Student: The target is peptidyl-prolyl cis-trans isomerase NIMA-interacting 1.

Target sequence: MADEEKLPPGWEKRMSRSSGRVYYFNHITNASQWERPSGGSTVGGSSKNGQGEPAKVRCSHLLVKHSQSRRPSSWRQEKITRSKEEALELINGYIQKIKSGEEDFESLASQFSDCSSAKARGDLGPFSRGQMQKPFEDASFALRTGEMSGPVFTDSGIHIILRTE

Starting minibinder: SKEEFIKTFKELFKEFKKENKGLLESKDKKSYDEQEKKLREFLKKNFPGFSEKEINDFLDLFAMTDYEKAASVAIKIFADIHFQ

Predicted complex (target, then binder):
């Protein structure tokens, strides 16, 4: 099918087990959506690393820590005791609220992120490859401007990443 | 000023990085604890006005970056937050 050959990098078709509907999933960013990802990318057939990507990206993030995080403490809570599974449930809930328009990303990041960047509405400023933990880096560079990741796992916890530039 | 802080921090951190290179490259739990201990000592020695909150903010940002390759990014993010 020609549509599968034109999907942007990392995207694949999947079937929802609960509804039986086709949806799209990105295995680099863990993003999922019902709509076919619209191609701003002219390199959709190429999967080679670095081709067509910018030298720097700017991202914001919302981090939910858990008891297995490298540093299970934050400005919100001196000792983070929630399980990894509970952290993922929180992340998925935030994603749902953002996608539905009930809340915006910056509002949730300011209130609920376990990273000190919550004070800047989650903004981390620009960065290049080689500067962040690898799962965070890979997801960030696979997003297009304005796109949001699904749950991204690092030693710090579970992130939602929004690419802003 | 923020720019002066970043410059001063980077210069001081360059020597810290040389002295702790093997430790900063390690990724096990014991090494993470020792990295944090050393970085706390560095911050308290060179920036005695930092609160515990500022120290912990710094440690969180460093944990999100590759200490060996990108301390300057963590320093910049910290400064952007602290000097708002």
């Amino acid at each position: 099918m020609a549509d599968e050959e034109k999907l942007p990098p990392g995207w694949e078709k999947r079937m929802s087990r609960s509804s039986g509907r086709v949806y799209y999933f990105n295995h680099i960013t863990n993003a999922s959506q019902w709509e076919r990802p619209s191609g701003g990318s002219t390199v959709g057939g190429s999967s080679k690393n670095g081709q067509g990507e910018p030298a720097k990206v700017r991202c914001s993030h919302l981090l939910v820590k858990h008891s297995q995080s490298r540093r299970p403490s934050s400005w919100r809570q001196e000792k983070i005791t929630r399980s990894k599974e509970e952290a993922l449930e929180l992340i998925n809930g935030y994603i749902q609220k953002i996608k539905s328009g009930e809340e915006d990303f910056e509002s949730l990041a300011s209130q609920f992120s376990d990273c000190s960047s919550a004070k800047a509405r989650g903004d981390l400023g620009p960065f290049s490859r080689g500067q962040m933990q690898k799962p965070f880096e890979d997801a960030s560079f696979a997003l297009r401007t304005g796109e949001m990741s699904g749950p991204v796992f690092t030693d710090s916890g579970i992130h939602i990443i929004l690419r802003t530039e | 000023s923020k720019e002066e802080f970043i410059k001063t921090f980077k210069e001081l951190f360059k020597e810290f990085k040389k002295e702790n290179k093997g430790l900063l490259e390690s990724k096990d739990k014991k090494s993470y604890d020792e990295q944090e201990k050393k970085l706390r000592e560095f911050l308290k020695k060179n920036f005695p006005g930092f609160s515990e909150k500022e120290i912990n903010d710094f440690l969180d940002l460093f944990a999100m970056t590759d200490y060996e390759k990108a301390a300057s990014v963590a320093i910049k993010i910290f400064a952007d937050i602290h000097f708002q």

All structures and binding effects here are computed, not measured.

What happens with glutamate in place of the binder's Lys53 and asparagine in place of Asp66?

Tutor: Predicted affinity rises, and this variant becomes the parent sequence. On binder helix 3, Lys53 sits near the like charge of target Lys119, whereas glutamate forms a salt bridge with it. In the binder's loop, Asn66 keeps the backbone hydrogen bond to target Gln131 and adds packing against it. Either mutation could be responsible.

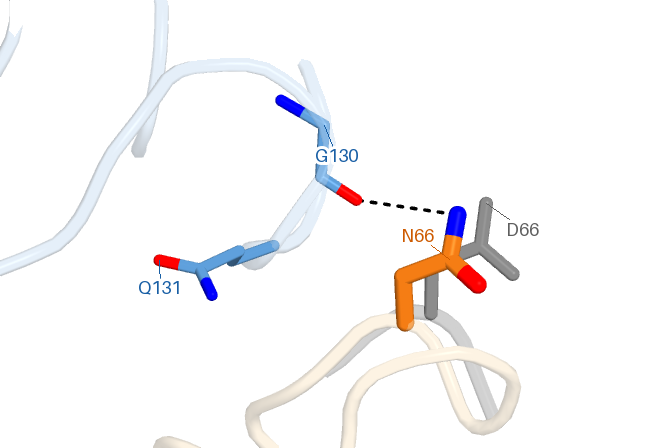
Asparagine in place of Asp66 beside target Gly130 and Gln131, with the old side chain gray, the new one orange and target residues blue. These views use one predicted model apiece and draw its polar contacts as dashes; the text follows the consensus of the predictions, so the two can differ.

Student: What about leucine in place of Met64, aspartate in place of Asn66 and phenylalanine in place of Val73?

Tutor: The calculation disfavors them. At the end of helix 3, leucine keeps methionine's contact with target His61 but trades Phe136 and His159 for Met132. Aspartate loses the packing against target Gln131, and phenylalanine on helix 4 leaves that residue for Phe127 and Met132.

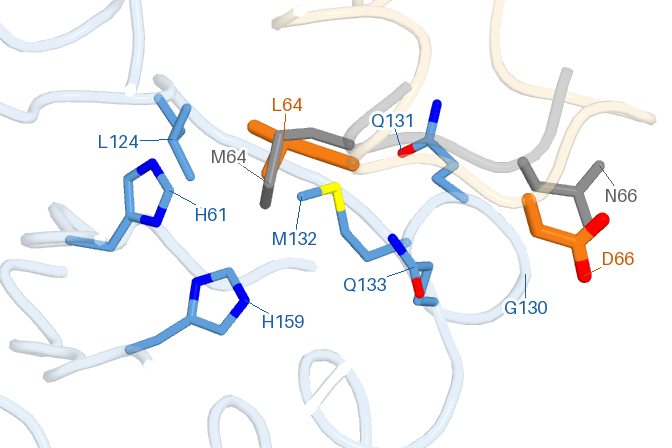
Leucine in place of Met64 and aspartate in place of Asn66, with target His61, Gln131, Met132 and His159.

Student: And tryptophan in place of Tyr32 with phenylalanine in place of Leu59?

Tutor: The modelled interface deteriorates sharply. On helix 2, tryptophan still lies against target Arg70 but loses tyrosine's hydrogen bond to Asp155. Phenylalanine gains contact with target Arg71, yet binder Gln35 and Glu53 lose their polar links to the target, perhaps because the larger rings disturb the fit.

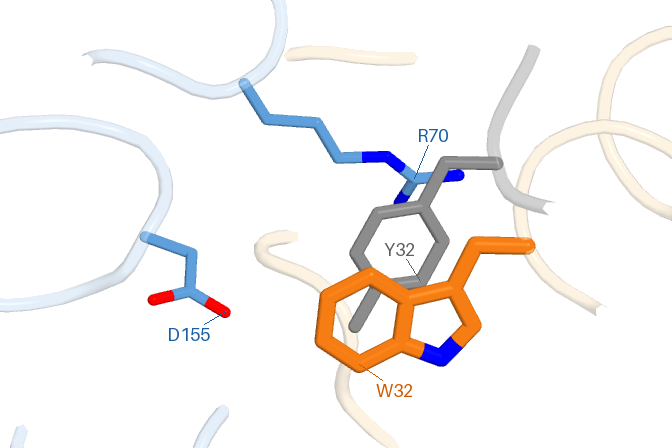
Tryptophan in place of Tyr32, with target Arg70 and Asp155.

Student: How do lysine in place of Tyr32 and isoleucine in place of Asp60 fare?

Tutor: They are predicted to weaken binding greatly. Lysine pairs with target Asp155 but brings positive charge near Arg70. On helix 3, binder Asp60 forms salt bridges with target Lys65 and Arg71 and hydrogen bonds with Ser116. Isoleucine offers only packing, probably a poor exchange in such a polar site.

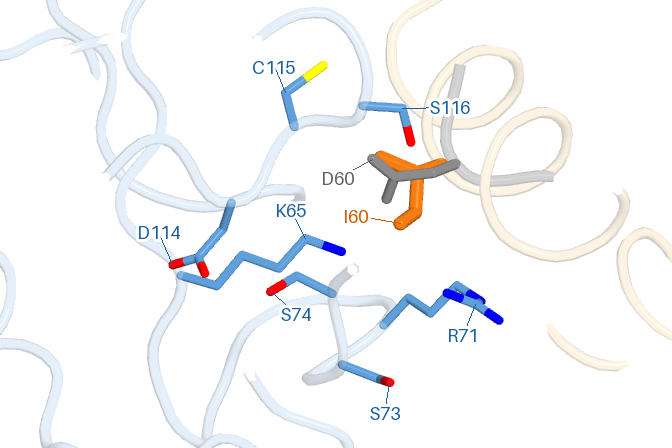
Isoleucine in place of Asp60, with target Lys65, Arg71 and Ser116.

Student: Suppose we put tryptophan in place of Tyr32, tyrosine in place of Asp60 and alanine in place of Met64?

Tutor: Predicted affinity falls steeply, and the binder shifts position. Tyrosine reaches target Ser73, Ser74 and Trp75 but cannot replace aspartate's salt bridges. Alanine gives up methionine's packing against target His61, Phe136 and His159, and tryptophan again lacks the bond to Asp155.

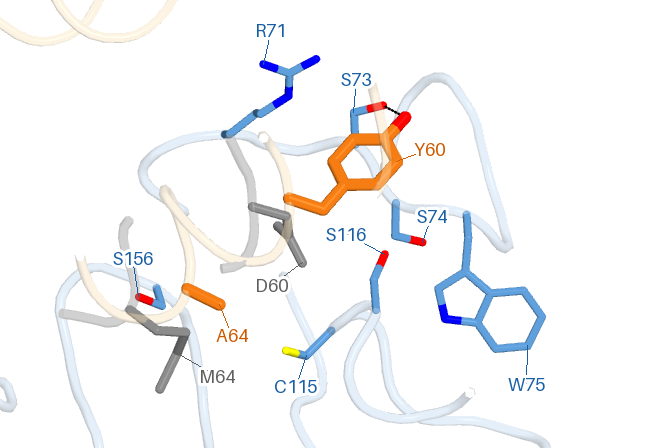
Tyrosine in place of Asp60 and alanine in place of Met64, with target Arg71, Ser73, Trp75 and Cys115.

Student: What comes of threonine in place of Leu61 and aspartate in place of Ile81?

Tutor: The pair is computed to be very unfavorable. Leucine on helix 3 rests against target Ser116 and Ser117, while threonine only grazes Ser116. On helix 4, aspartate replaces packing against target Lys119 with a salt bridge. That apparently cannot compensate, as binder Asp57 and Asp60 also lose hydrogen bonds to target Ser116.

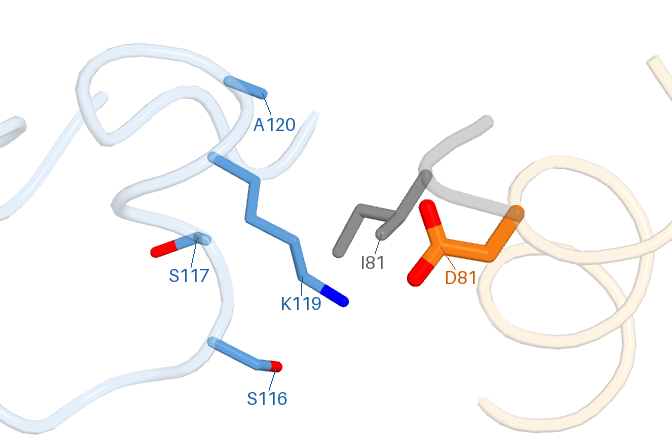
Aspartate in place of Ile81, with target Ser116, Lys119 and Ala120.

Student: What about lysine in place of Met64 and glutamine in place of Ile77?

Tutor: The modelled interface deteriorates. Glutamine on helix 4 keeps contact with target Leu124 and adds a hydrogen bond to its backbone. Lysine, however, loses target Phe136 and His159 and approaches Lys65, where charge repulsion may cost more than that bond gains.

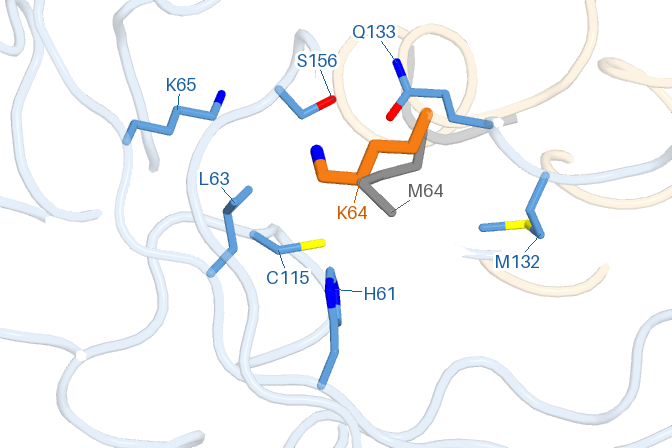
Lysine in place of Met64, with target His61, Lys65 and Cys115.

Student: And arginine in place of Tyr32, phenylalanine in place of Asn66 and arginine in place of Ile81?

Tutor: The calculation strongly disfavors this variant. Binder Arg32 pairs with target Asp155 but sits near the positive Arg70. Phenylalanine lies against target Met132 and Gln133, without the loop's backbone bond to Gln131. Binder Arg81 finds no lasting partner.

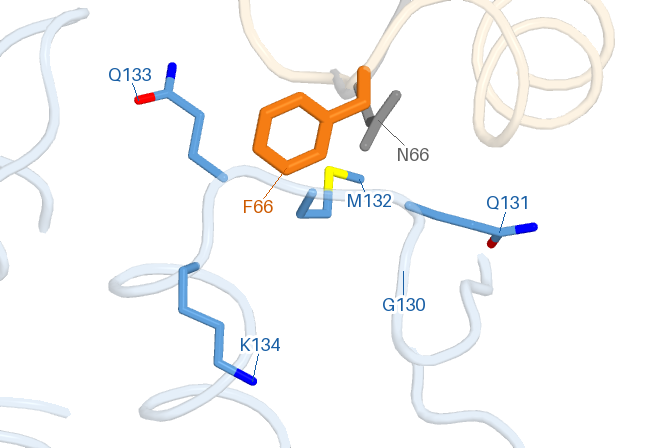
Phenylalanine in place of Asn66, with target Gln131, Met132 and Gln133.

Student: How about alanine in place of Tyr32, aspartate in place of Glu36 and valine in place of Ala63?

Tutor: Predicted affinity falls. Aspartate on helix 2 pairs with target Arg70 as well as Arg71, but alanine cannot bond to Asp155. Valine on helix 3 preserves packing while losing a backbone hydrogen bond to target Arg70. Bonds to target Ser116 also disappear, so the cost may be shared.

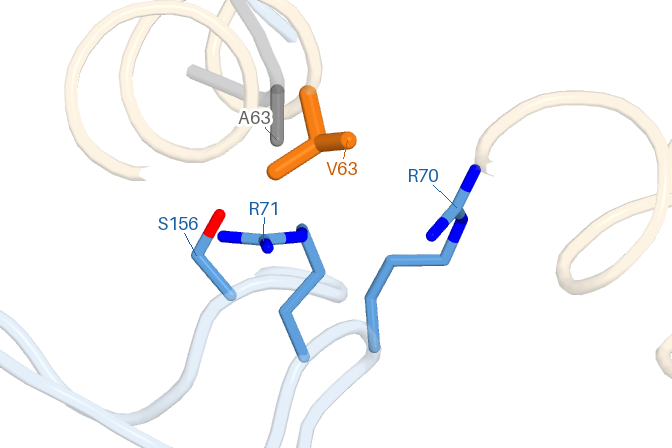
Valine in place of Ala63, with target Arg70, Arg71 and Ser156.

Student: What do tyrosine in place of Asp60 and glutamine in place of Val73 do?

Tutor: They are predicted to weaken binding substantially. Tyrosine hydrogen-bonds to target Ser73, and glutamine to the backbone of target Leu124. The salt bridges to target Lys65 and Arg71 are gone again, which suggests that neutral contacts substitute poorly for the charge.

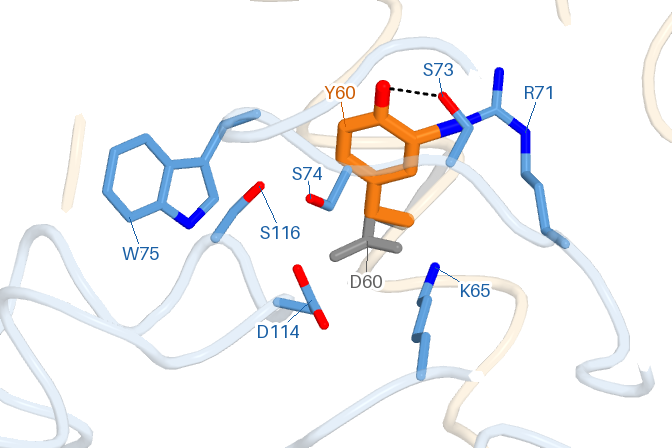
Tyrosine in place of Asp60, with target Lys65, Arg71 and Ser73.

Student: And histidine in place of Glu36, tryptophan in place of Asp60 and glutamate in place of Leu61?

Tutor: This is computed to be highly unfavorable. The binder cannot be placed reliably, so its new contacts are unknown. Removing both acidic partners of target Arg71 is a plausible cause.

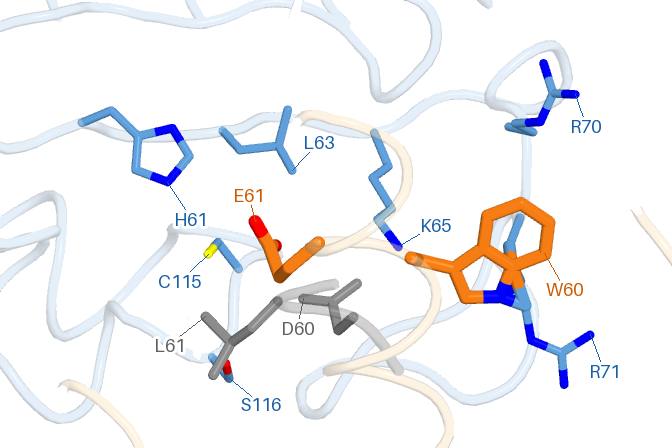
Tryptophan in place of Asp60 and glutamate in place of Leu61, with target Lys65, Arg71 and Ser116.

Student: What follows from asparagine in place of Gln35, phenylalanine in place of Leu59 and valine in place of Ile81?

Tutor: The modelled interface deteriorates markedly. The shorter asparagine on helix 2 loses glutamine's hydrogen bond to target Arg70. Phenylalanine contacts target Arg71, and valine touches Ser116 and Lys119, but the binder moves, breaking its Tyr32 hydrogen bond and Glu53 salt bridge.

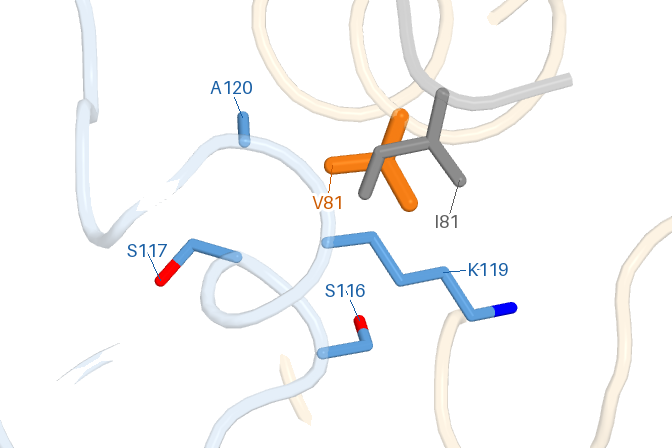
Valine in place of Ile81, with target Ser116 and Lys119.

Student: What about lysine in place of Glu34 and aspartate in place of Asn66?

Tutor: Predicted affinity is essentially unchanged, and the parent sequence stays. Position 34 on helix 2 has no stable target contact either way. Aspartate loses packing against target Gln131 but retains the backbone bond, hinting that this packing matters little.

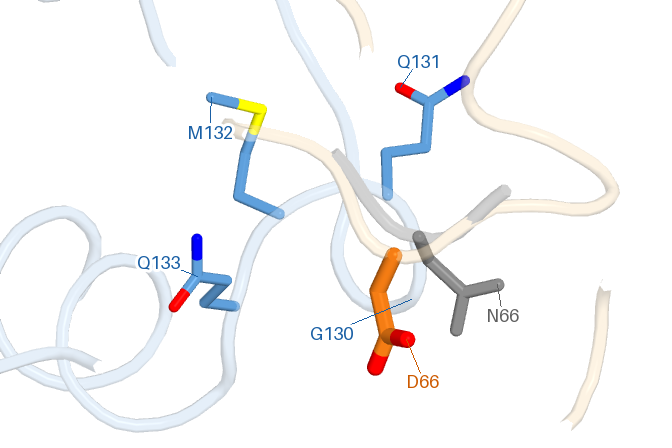
Aspartate in place of Asn66, with target Gly130 through Gln133.

Student: And lysine in place of Glu34, valine in place of Met64 and glycine in place of Ala70?

Tutor: The calculation favors this variant, which becomes the parent sequence. Lysine still has no target partner, valine only brushes target His61 and its surroundings, and glycine on helix 4 just reaches target Gln131. Those contacts explain little. The benefit may lie elsewhere: binder Lys29 and Tyr32 gain a salt bridge and packing, respectively, with target Asp155, and binder Ala63 gains a backbone bond to target Ser156.

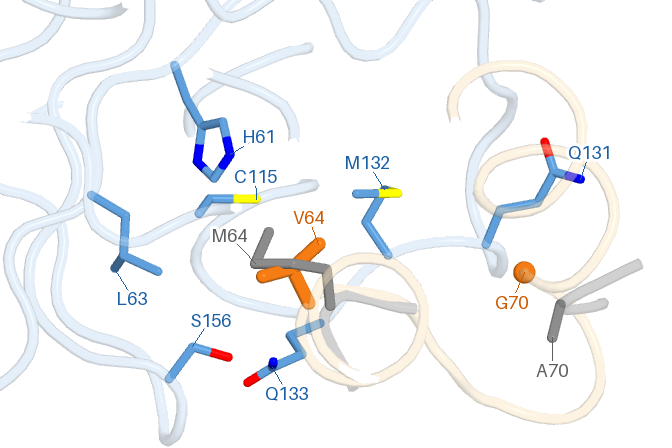
Valine in place of Met64 and glycine in place of Ala70, with target His61, Gln131 and Ser156.

Student: How do threonine in place of Tyr67 and leucine in place of His82 fare?

Tutor: They are predicted to strengthen binding, and both join the parent sequence. In the loop, threonine makes less contact with target Arg70 than tyrosine does, and binder position 82 remains without a steady partner. Binder Gln84 gains a hydrogen bond to the backbone of target Lys119, while the newly gained contacts with target Asp155 disappear. The contacts give no clear explanation.

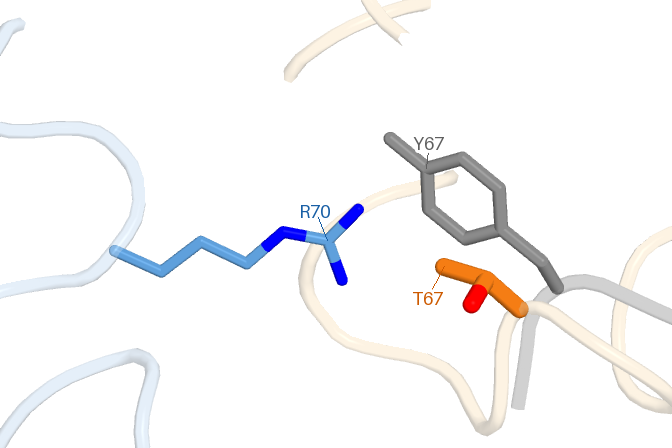
Threonine in place of Tyr67, with target Arg70.

Student: What happens with lysine in place of Asp57 and histidine in place of Ile77?

Tutor: Predicted affinity falls sharply. On helix 3, aspartate hydrogen-bonds to target Ser116 and pairs with Lys119. Lysine does neither, and binder Glu53 loses its salt bridge too. Histidine maintains packing against target Leu124, so the charge reversal seems the likelier cause.

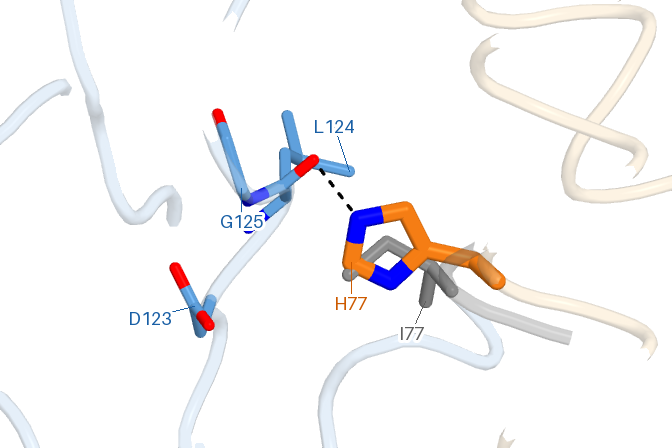
Histidine in place of Ile77, with target Asp123, Leu124 and Gly125.

Student: And proline in place of Asp60 with aspartate in place of Asn66?

Tutor: The calculation strongly disfavors them. Proline forfeits the salt bridges to target Lys65 and Arg71 and may distort helix 3. Aspartate keeps its hold on target Gln131 but loses Gly130 and Met132. Since that mutation is tolerated in an earlier variant, proline is the stronger suspect.

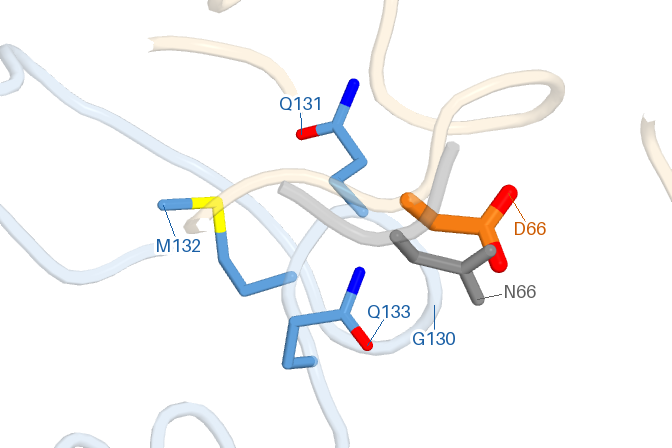
Aspartate in place of Asn66, with target Gly130, Gln131 and Met132.

Student: Which design comes out best overall?

Tutor: The current parent sequence, with predicted binding far better than at the start: SKEEFIKTFKELFKEFKKENKGLLESKDKKSYDKQEKKLREFLKKNFPGFSEEEINDFLDLFAVTNTEKGASVAIKIFADILFQ

It carries the new residues Lys34, Glu53, Val64, Asn66, Thr67, Gly70 and Leu82.

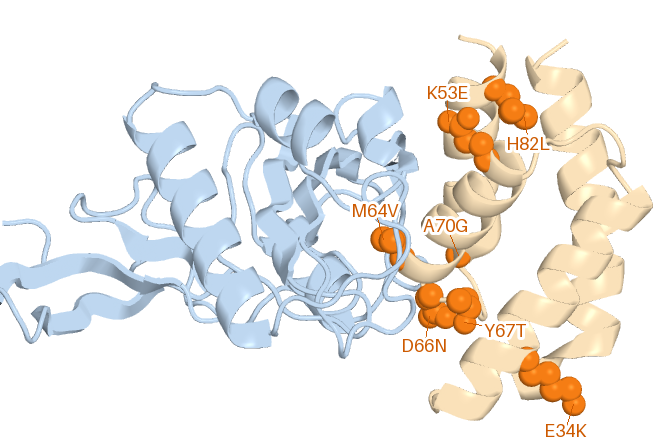
The whole final complex, with the target pale blue, the binder pale orange and side chains that differ from the start as orange spheres.

Student: What does this target want from a binder?

Tutor: The predictions favor an acidic face on helix 3, with binder Asp60 meeting target Lys65 and Arg71, and binder Glu53 and Asp57 meeting target Lys119. On helix 2, they favor keeping Tyr32, whose ring and hydroxyl suit target Arg70 and Asp155, along with binder Gln35 and Glu36 as polar partners for the target's arginines.

Aliphatic side chains at binder positions 61, 64, 73, 77 and 81 supply packing, while the backbone at 63, 64 and 66 bonds to the target around Gln131 and Gln133.

The predictions argue against removing the acid at binder position 57 or 60, replacing Tyr32, putting phenylalanine at 59, or introducing charge at 64 or 81. Because the mutations come in groups, each of these preferences is an inference.